# Side-chain substitutions in a nanobody designed against a Bacillaceae group-specific protein

The target was a group-specific protein from Bacillaceae: MKKYHFISRNPNISEYVGSMARWIQDNSDYSYDQVLELFTLRREQIENLFEPYPETIFHDDPAKWAELLATNWGIIQEKELEFA

The starting nanobody, numbered sequentially rather than by an antibody scheme, was: QVQLQESGGGLVQAGGSLRLSCAASGHTFIFYIVGWFRQAPGKEREFVGAIIWNSGRTSYADSVKDRFTISRDNAKNTVYLEMNNLKPEDTAVYYCAASTDVYARVGGPDGYDYWGQGTQVTVSS

Modelled complex:
Amino acid sequence: MKKYHFISRNPNISEYVGSMARWIQDNSDYSYDQVLELFTLRREQIENLFEPYPETIFHDDPAKWAELLATNWGIIQEKELEFA
Amino acid sequence: QVQLQESGGGLVQAGGSLRLSCAASGHTFIFYIVGWFRQAPGKEREFVGAIIWNSGRTSYADSVKDRFTISRDNAKNTVYLEMNNLKPEDTAVYYCAASTDVYARVGGPDGYDYWGQGTQVTVSS
């Protein structure tokens, strides 16, 4: 089994990405290990969230980014378009 | 971080066509929706249309439906607004905008967190 290697020795990034994976597990039919495999396959998208400055992302709830990625990857159904 | 840049604006005669581009600078980016808005002098910014990045699903304001088409080119990280049968009332500064929020309301500017600087479109009689 390939393990996901986070892009940083920064434990806050590792914890943030772990929270994203748990959210996807809790809100999809995917197991935690399946989510980690997806993160490994798409690691460039995950790593780019923290560029150029990881502090920018830390203001957001990990659930926001987890839901965006899962929707874009087809794991969770796309929302209907709503007008203002 | 990610910046949006519009291009392709200019002067065109009524009945003409123009294609605007919205390019995202930076490497990989993660948007949910890209929208086009326009603002004529003295008026509020008005929704034109939007595209969901991954699915390509589109929505348009009634005033431009059947005349304007939004498309994307994943290889170039670019969204296009193709405007046909242009009218003088289409004269405005056109803005592209993007949201990373799957709950964003499509037709309102408040749903978008990233904005380009705008490109002028002028349609003469």
């Amino acid at each position: 089994m390939k393990k996901y290697h986070f892009i940083s020795r920064n434990p806050n990034i590792s914890e943030y990405v772990g929270s994203m994976a748990r959210w996807i597990q809790d809100n999809s039919d995917y197991s935690y290990d399946q989510v980690l495999e997806l993160f490994t396959l798409r690691r460039e998208q995950i790593e780019n969230l923290f560029e150029p400055y990881p502090e920018t992302i830390f203001h957001d709830d990990p659930a926001k980014w987890a839901e965006l990625l899962a929707t874009n990857w087809g794991i969770i159904q796309e929302k209907e378009l709503e007008f203002a | 971080q990610v910046q949006l840049q519009e291009s392709g604006g200019g002067l065109v005669q009524a009945g003409g066509s123009l294609r605007l581009s919205c390019a995202a600078s930076g490497h990989t980016f993660i948007f949910y929706i890209v929208g086009w808005f326009r603002q004529a002098p003295g008026k509020e910014r008005e929704f034109v249309g939007a595209i969901i990045w991954n699915s390509g699903r589109t929505s348009y304001a009634d005033s431009v439906k059947d005349r304007f088409t939004i498309s994307r080119d994943n290889a170039k990280n670019t969204v296009y607004l193709e405007m046909n049968n242009l009218k003088p009332e289409d004269t405005a500064v056109y803005y592209c905008a993007a949201s990373t929020d799957v709950y964003a309301r499509v037709g309102g500017p408040d749903g978008y967190d990233y904005w380009g600087q705008g490109t002028q479109v002028t349609v003469s009689s």

All structures and binding outcomes described here were predicted by a computer model, not measured.

## The CDR loops and the target's C-terminal region

The first candidate changed Ser59 to Arg in CDR2, and predicted affinity stayed about level with that of the parent, the best design so far. The serine had rested against the target's Phe83. The longer arginine kept that contact and also reached the target's Leu81, packing against it and hydrogen bonding to its backbone. These additions brought no evident benefit, and the substitution was not retained.

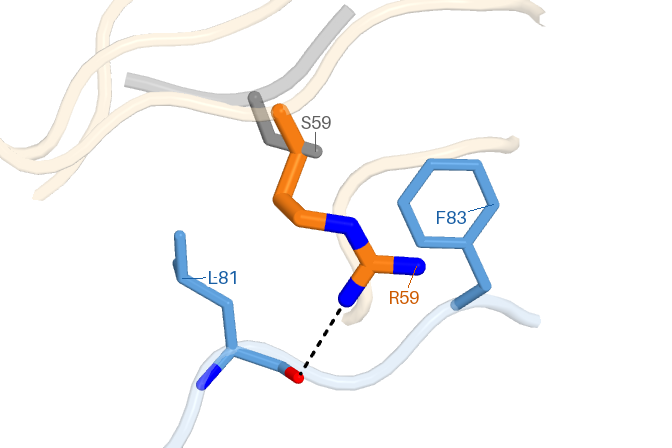
Ser59 to Arg beside the target's Leu81 and Phe83, with the old side chain in gray, the new one in orange and target residues in blue. Only one of the repeated predictions is pictured each time, with dashes for its possible hydrogen bonds; the text follows the consensus of the predictions, so the two can differ.

When Tyr32 to Lys in CDR1 was combined with Thr100 to Leu in CDR3, computed binding went down sharply. In the parent, Tyr32 lay against the target's Leu68 and Glu78 and hydrogen bonded to the backbone of its Lys79. Thr100 hydrogen bonded to the target's Lys64 and packed against its Trp65 and Leu68. Lysine lacks the broad aromatic face and leucine the hydroxyl, so either loss could have mattered. The model could not place this candidate with confidence, and it was discarded.

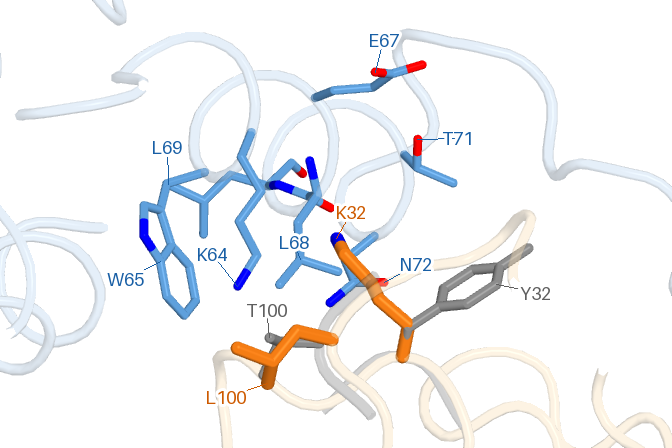
Thr100 to Leu and Tyr32 to Lys, overlaid on the parent's pose near the target's Lys64, Trp65, Glu67 and Leu68.

Pairing Thr28 to Lys in CDR1 with Val106 to Met in CDR3 made little difference to predicted affinity. Thr28 had only grazed the target's Asn48, whereas the lysine leaned on its Leu49. Methionine preserved the valine's packing on the target's Leu81 and the main-chain hydrogen bond with its Glu82, while spreading over Glu82 and Phe83. The nanobody's Arg105 and Gly107 gained hydrogen bonds to the target's backbone, but its Ser59 left the target's Phe83. The parent was kept.

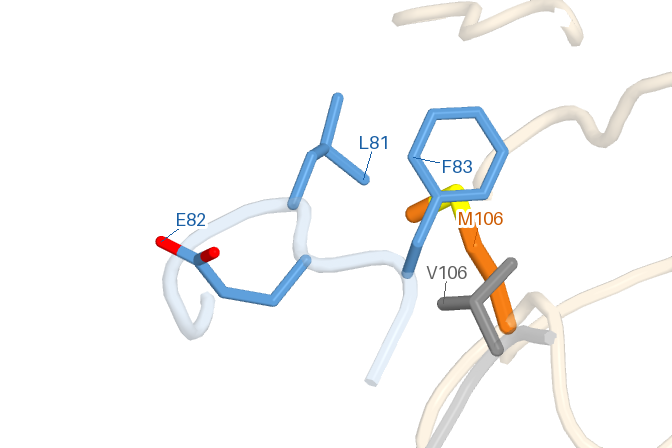
Val106 to Met alongside the target's Leu81, Glu82 and Phe83.

With Asn54 to Ser in CDR2, the nanobody was about as likely to bind, by the model, as before. The shorter serine still touched the target's Asn72 but lost the asparagine's hydrogen bond to that residue's backbone, and the nanobody's Tyr32 slipped off the target's Glu78. The hydrogen bond therefore appeared dispensable, although serine offered no advantage and was not adopted.

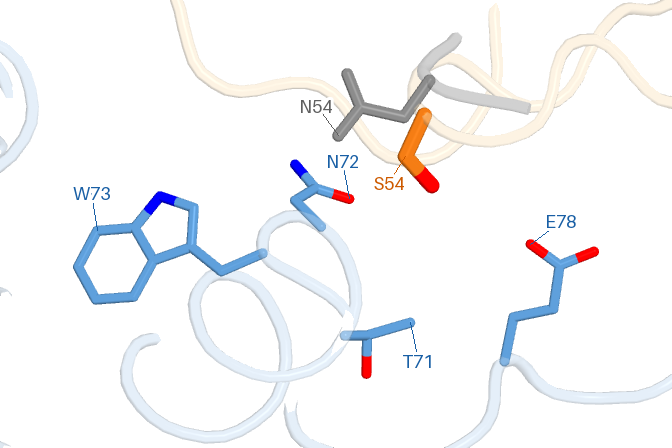
Asn54 to Ser near the target's Thr71, Asn72, Trp73 and Glu78.

## Contacts around the target's Leu68, Asn72 and Glu78

Predicted affinity fell steeply for the candidate carrying Tyr32 to Ile in CDR1 and Gly108 to Thr in CDR3. No reliable binding arrangement emerged. Isoleucine is hydrophobic but has neither the reach nor the hydroxyl with which tyrosine bridged the target's helical Leu68 and the loop at Glu78 and Lys79. Gly108 had scarcely met the target's Ala84, but replacing a glycine can restrict a loop's conformation, so the loss could not be assigned to position 32 alone.

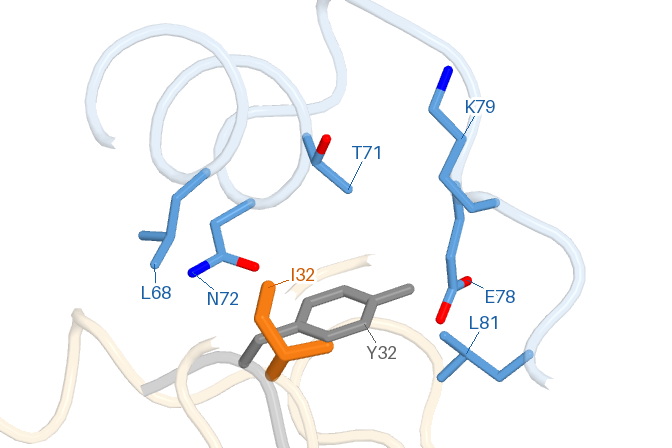
Tyr32 to Ile among the target's Leu68, Thr71, Asn72, Glu78, Lys79 and Leu81.

Thr28 to Gln in CDR1, together with Thr100 to Trp in CDR3, made the nanobody far less likely to bind, by the model. Its position on the target became uncertain. Since the peripheral position 28 had accepted lysine, tryptophan was the more plausible cause. Its large ring may not have fitted where threonine had nestled against the target's Trp65 and Leu68, and it could not accept a hydrogen bond from the target's Lys64.

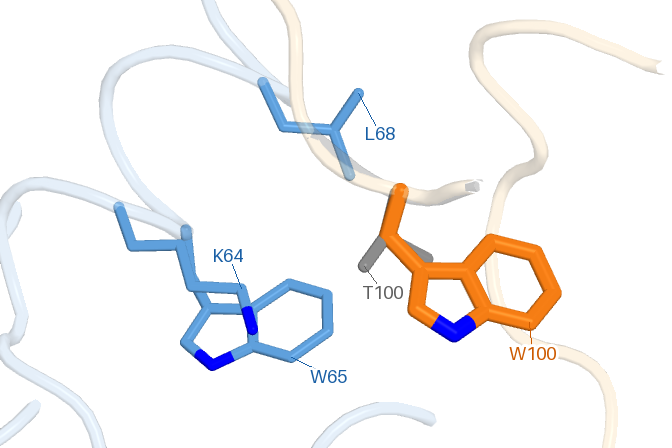
Thr100 to Trp next to the target's Lys64, Trp65 and Leu68.

Another candidate joined Tyr32 to Lys with Arg57 to Trp in CDR2, and computed binding dropped far below the parent's. Arg57 had formed a salt bridge with the target's Glu78 and a hydrogen bond to the backbone of its Lys79. Neutral tryptophan cannot form such a bridge, and removing Tyr32 took away another partner of the same target residues. With no dependable model of the complex, the two effects could not be separated.

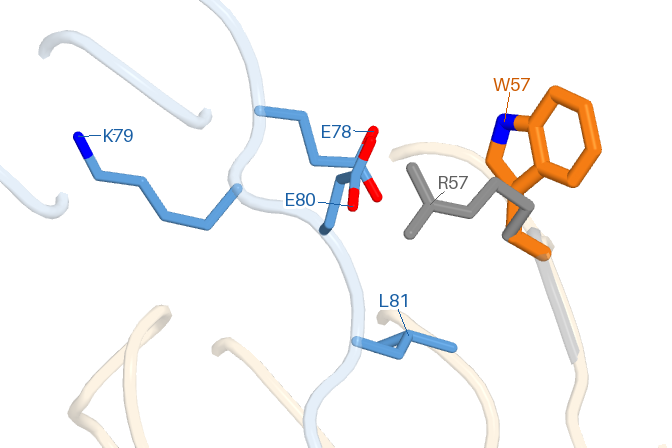
Arg57 to Trp, overlaid on the parent's pose beside the target's Glu78, Lys79, Glu80 and Leu81.

Introducing Asn54 to Leu in CDR2 and Ala104 to His in CDR3 left predicted affinity essentially unchanged. Like serine, leucine touched the target's Asn72 without the original hydrogen bond, and histidine, like alanine, only brushed the target's Glu82. The nanobody's Phe29 settled onto the target's Gln45, Asn48 and Leu69, while Ile30 gave up the target's Leu49 and Leu68, and Thr100 also left that Leu68. Contacts were redistributed without a net gain, so the parent remained.

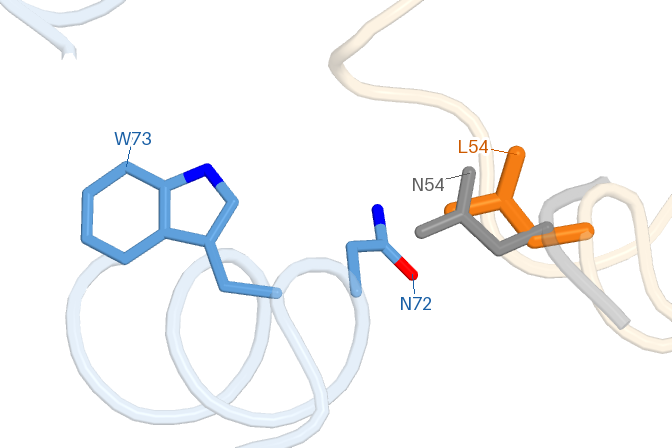
Asn54 to Leu beside the target's Asn72 and Trp73.

## The helical face and the CDR3 contacts

Computed binding held steady when Phe31 was changed to Trp in CDR1. The phenylalanine had made only marginal contact with the target's Asn72. Tryptophan hydrogen bonded to that residue through its main chain, which requires no particular side chain, while the nanobody's Ile30 lost the target's Leu49. The larger ring found nothing to pack against and was not kept.

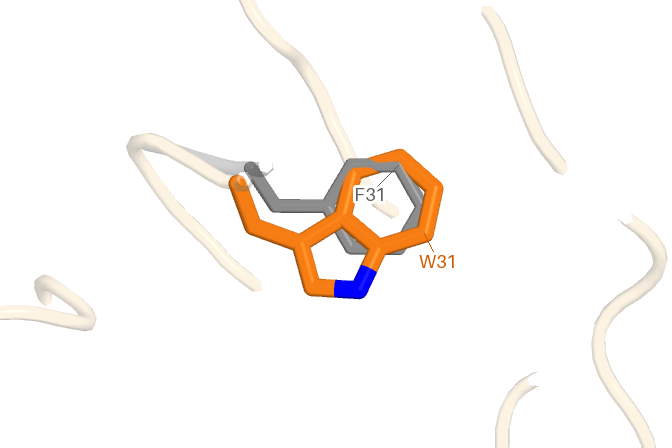
Phe31 to Trp, with no target residue near enough to be drawn.

Shortening Ile30 to Val, also in CDR1, had no appreciable effect on predicted affinity. Isoleucine had touched the target's Gln45, Leu49, Leu68 and Leu69, and valine retained only Leu68 and Leu69. A smaller hydrophobic residue thus seemed sufficient on this helical surface, though the parent's isoleucine stayed.

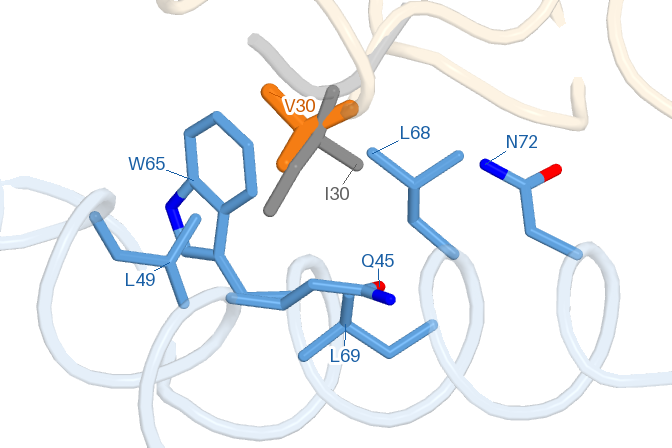
Ile30 to Val facing the target's Gln45, Leu49, Trp65, Leu68, Leu69 and Asn72.

The combination of Arg57 to Glu in CDR2 and Val102 to Tyr in CDR3 produced a large fall in predicted affinity. The model found no convincing placement for it. Glutamate would have put a negative charge beside the target's Glu78, probably turning attraction into repulsion. Tyrosine may also have crowded the space that valine filled among the target's Glu67, Leu68 and Lys79. Either explanation could have sufficed.

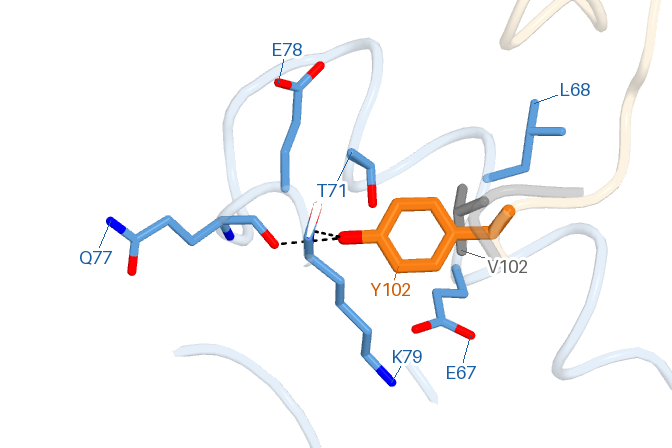
Val102 to Tyr surrounded by the target's Glu67, Leu68, Thr71, Gln77, Glu78 and Lys79.

The candidate with Arg105 to Met in CDR3 was neither clearly more nor less likely to bind, by the model. Arginine had hydrogen bonded to the backbone of the target's Phe83 and touched its Ala84. Methionine lost the bond but lay along the target's Glu82, Phe83 and Ala84, suggesting that a long neutral side chain could serve here too. Arginine was retained.

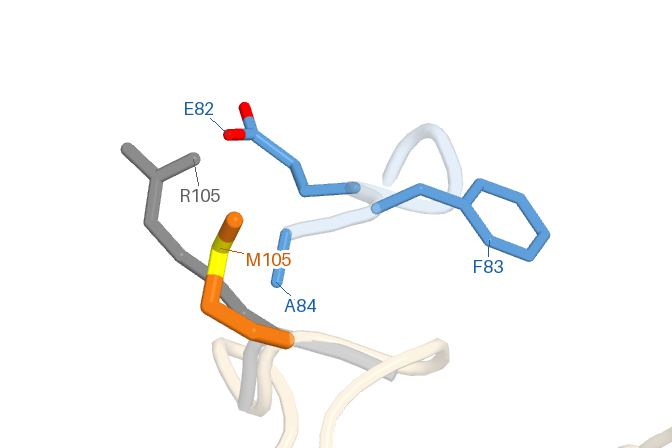
Arg105 to Met along the target's Glu82, Phe83 and Ala84.

## The acidic loop and the adjoining helices

On changing Ile52 to Arg in CDR2, predicted affinity rose. Isoleucine had packed against the target's Glu78 and Leu81. Arginine gave up Leu81 but stayed against Glu78 and formed a salt bridge with it, plausibly a better match for this acidic loop. CDR1 also shifted: Phe29 gained the target's Gln45, Asn48 and Leu69, Ile30 lost its Leu49 and Leu68, and Tyr32 lost its Glu78. A similar shift of Phe29 had earlier brought no benefit, which pointed to the local polar interaction. This candidate became the parent.

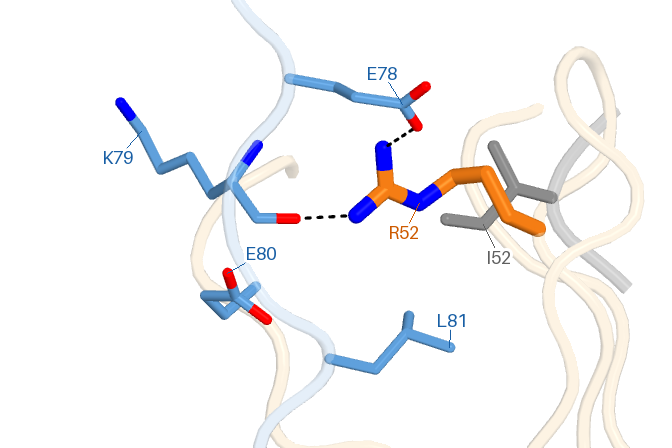
Ile52 to Arg beside the target's Glu78, Lys79, Glu80 and Leu81.

Against this new parent, Phe31 to His in CDR1 with Val102 to Thr in CDR3 sent computed binding sharply down. The complex could no longer be modelled with confidence. Phe31 had bonded to the target's Asn72 only through its main chain, which histidine could also have done. Threonine resembles valine in shape but would have brought a hydroxyl against the target's Leu68 and the side chains of its Glu67 and Lys79. The cost of burying that polar group was a plausible cause, although histidine could not be excluded.

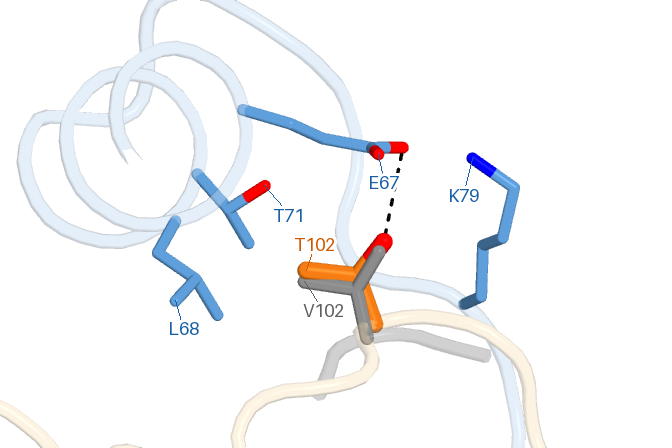
Val102 to Thr among the target's Glu67, Leu68, Thr71 and Lys79.

Phe29 to Tyr in CDR1 and Arg52 to Gln in CDR2 together gave about the same predicted affinity as the parent. Tyrosine added a hydrogen bond to the backbone of the target's Gln45, keeping the packing on that residue and Leu69 but not on Asn48. Glutamine lost the salt bridge, yet packed against the target's Glu78 and Leu81 and hydrogen bonded to the backbone of its Lys79. The nanobody's Tyr32 also regained the target's Glu78. A long polar residue may therefore have been enough at position 52, unless the tyrosine masked a loss. Neither substitution was carried forward.

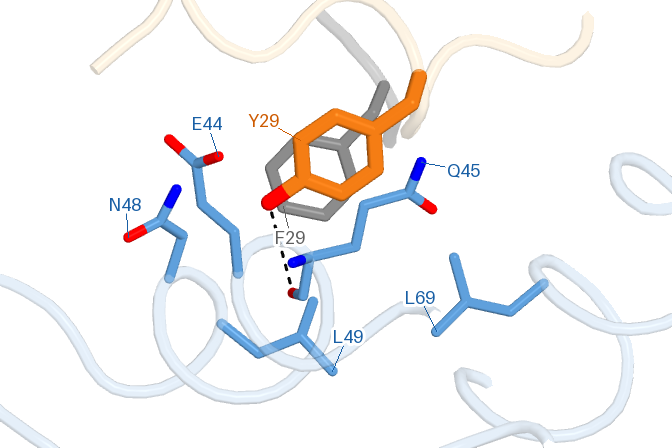
Phe29 to Tyr near the target's Glu44, Gln45, Asn48, Leu49 and Leu69.

Computed binding went up with Thr100 to Asn and Tyr112 to Trp, both in CDR3. Asparagine kept the threonine's side-chain hydrogen bond to the target's Lys64 and its packing on Trp65, though the main-chain bond to Lys64 seen in this parent disappeared. Neither residue at position 112 made lasting contact with the target. Nearby, the nanobody's Arg105 gained packing on the target's Glu82, and Val106 a main-chain hydrogen bond with its Ala84. The nanobody's Asn54 switched its bond from the backbone of the target's Asn72 to the side chain. CDR3 may have been seated better, but neither substitution could be credited alone. Both entered the parent.

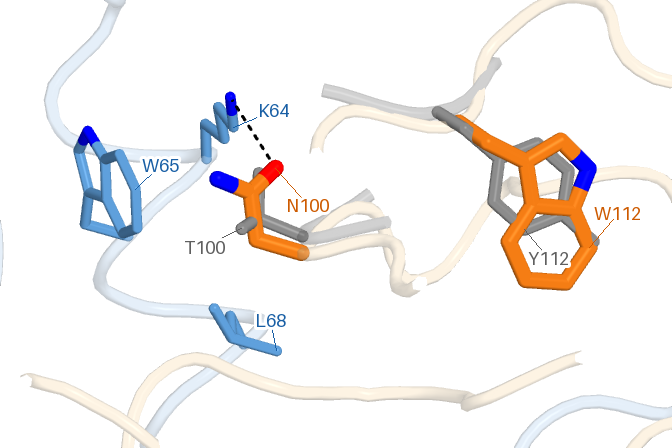
Thr100 to Asn and Tyr112 to Trp, shown with the target's Lys64, Trp65 and Leu68.

Phe31 to Leu in CDR1, accompanied by Ala104 to Val in CDR3, made the nanobody more likely to bind, by the model. Leucine preserved the main-chain hydrogen bond to the target's Asn72. Alanine had skimmed the target's Leu81 and Glu82, and valine skimmed only Glu82. Elsewhere, His27 lost the target's Asn48, Phe29 lost its Leu69, and Tyr32 lost the bond to its Lys79 backbone. The contacts did not explain the improvement. Both substitutions were kept.

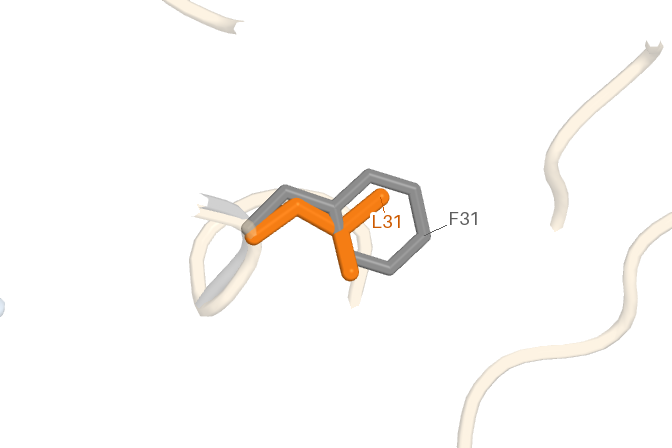
Phe31 to Leu, with no target residue close enough to appear.

## The interface as a whole

The best design carried Phe31 to Leu, Ile52 to Arg, Thr100 to Asn, Ala104 to Val and Tyr112 to Trp. Its predicted affinity was far above that of the starting nanobody, and its interface was modelled with confidence.

Its sequence was: QVQLQESGGGLVQAGGSLRLSCAASGHTFILYIVGWFRQAPGKEREFVGAIRWNSGRTSYADSVKDRFTISRDNAKNTVYLEMNNLKPEDTAVYYCAASNDVYVRVGGPDGWDYWGQGTQVTVSS

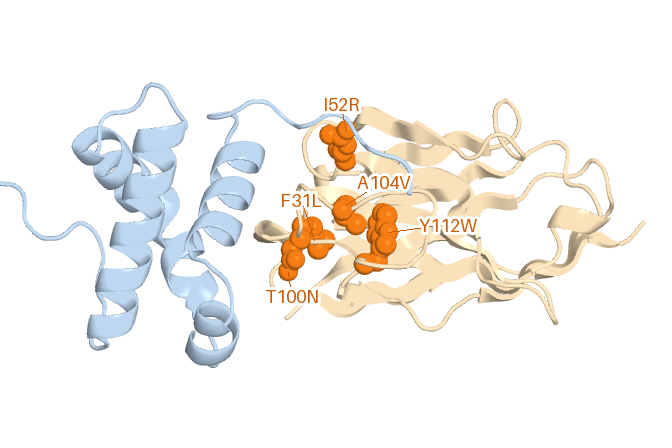
The final complex, with the target in pale blue, the nanobody in pale orange and side chains that differ from the start as orange spheres.

Opposite the target's acidic loop, the predictions favored long, hydrogen-bonding side chains, with arginine the best supported. The nanobody's Arg52 and Arg57 both formed salt bridges with the target's Glu78, and Arg57 also paired with its Glu80. On the helical face, they favored an aromatic Tyr32 against the target's Leu68, a compact nonpolar Val102 among its Glu67, Leu68 and Lys79, and a small polar residue at position 100 to bond with its Lys64.

The nanobody's Val106 ran alongside the target's C-terminal residues, combining main-chain hydrogen bonds with hydrophobic packing on Leu81 and Phe83. Tyr103 bonded to the target's Glu67 and framework Phe47 packed on its Phe83, though neither was varied. Nanobody positions 30, 54, 59 and 105 tolerated the single substitutions tried, and extra contacts did not reliably raise predicted affinity.

The predictions argued against replacing Tyr32 with lysine or isoleucine, placing leucine or tryptophan at position 100, removing or reversing the charge at position 57, and making position 102 bulky or polar. Each of these was tried only alongside another substitution, so the cautions remained inferences from paired changes.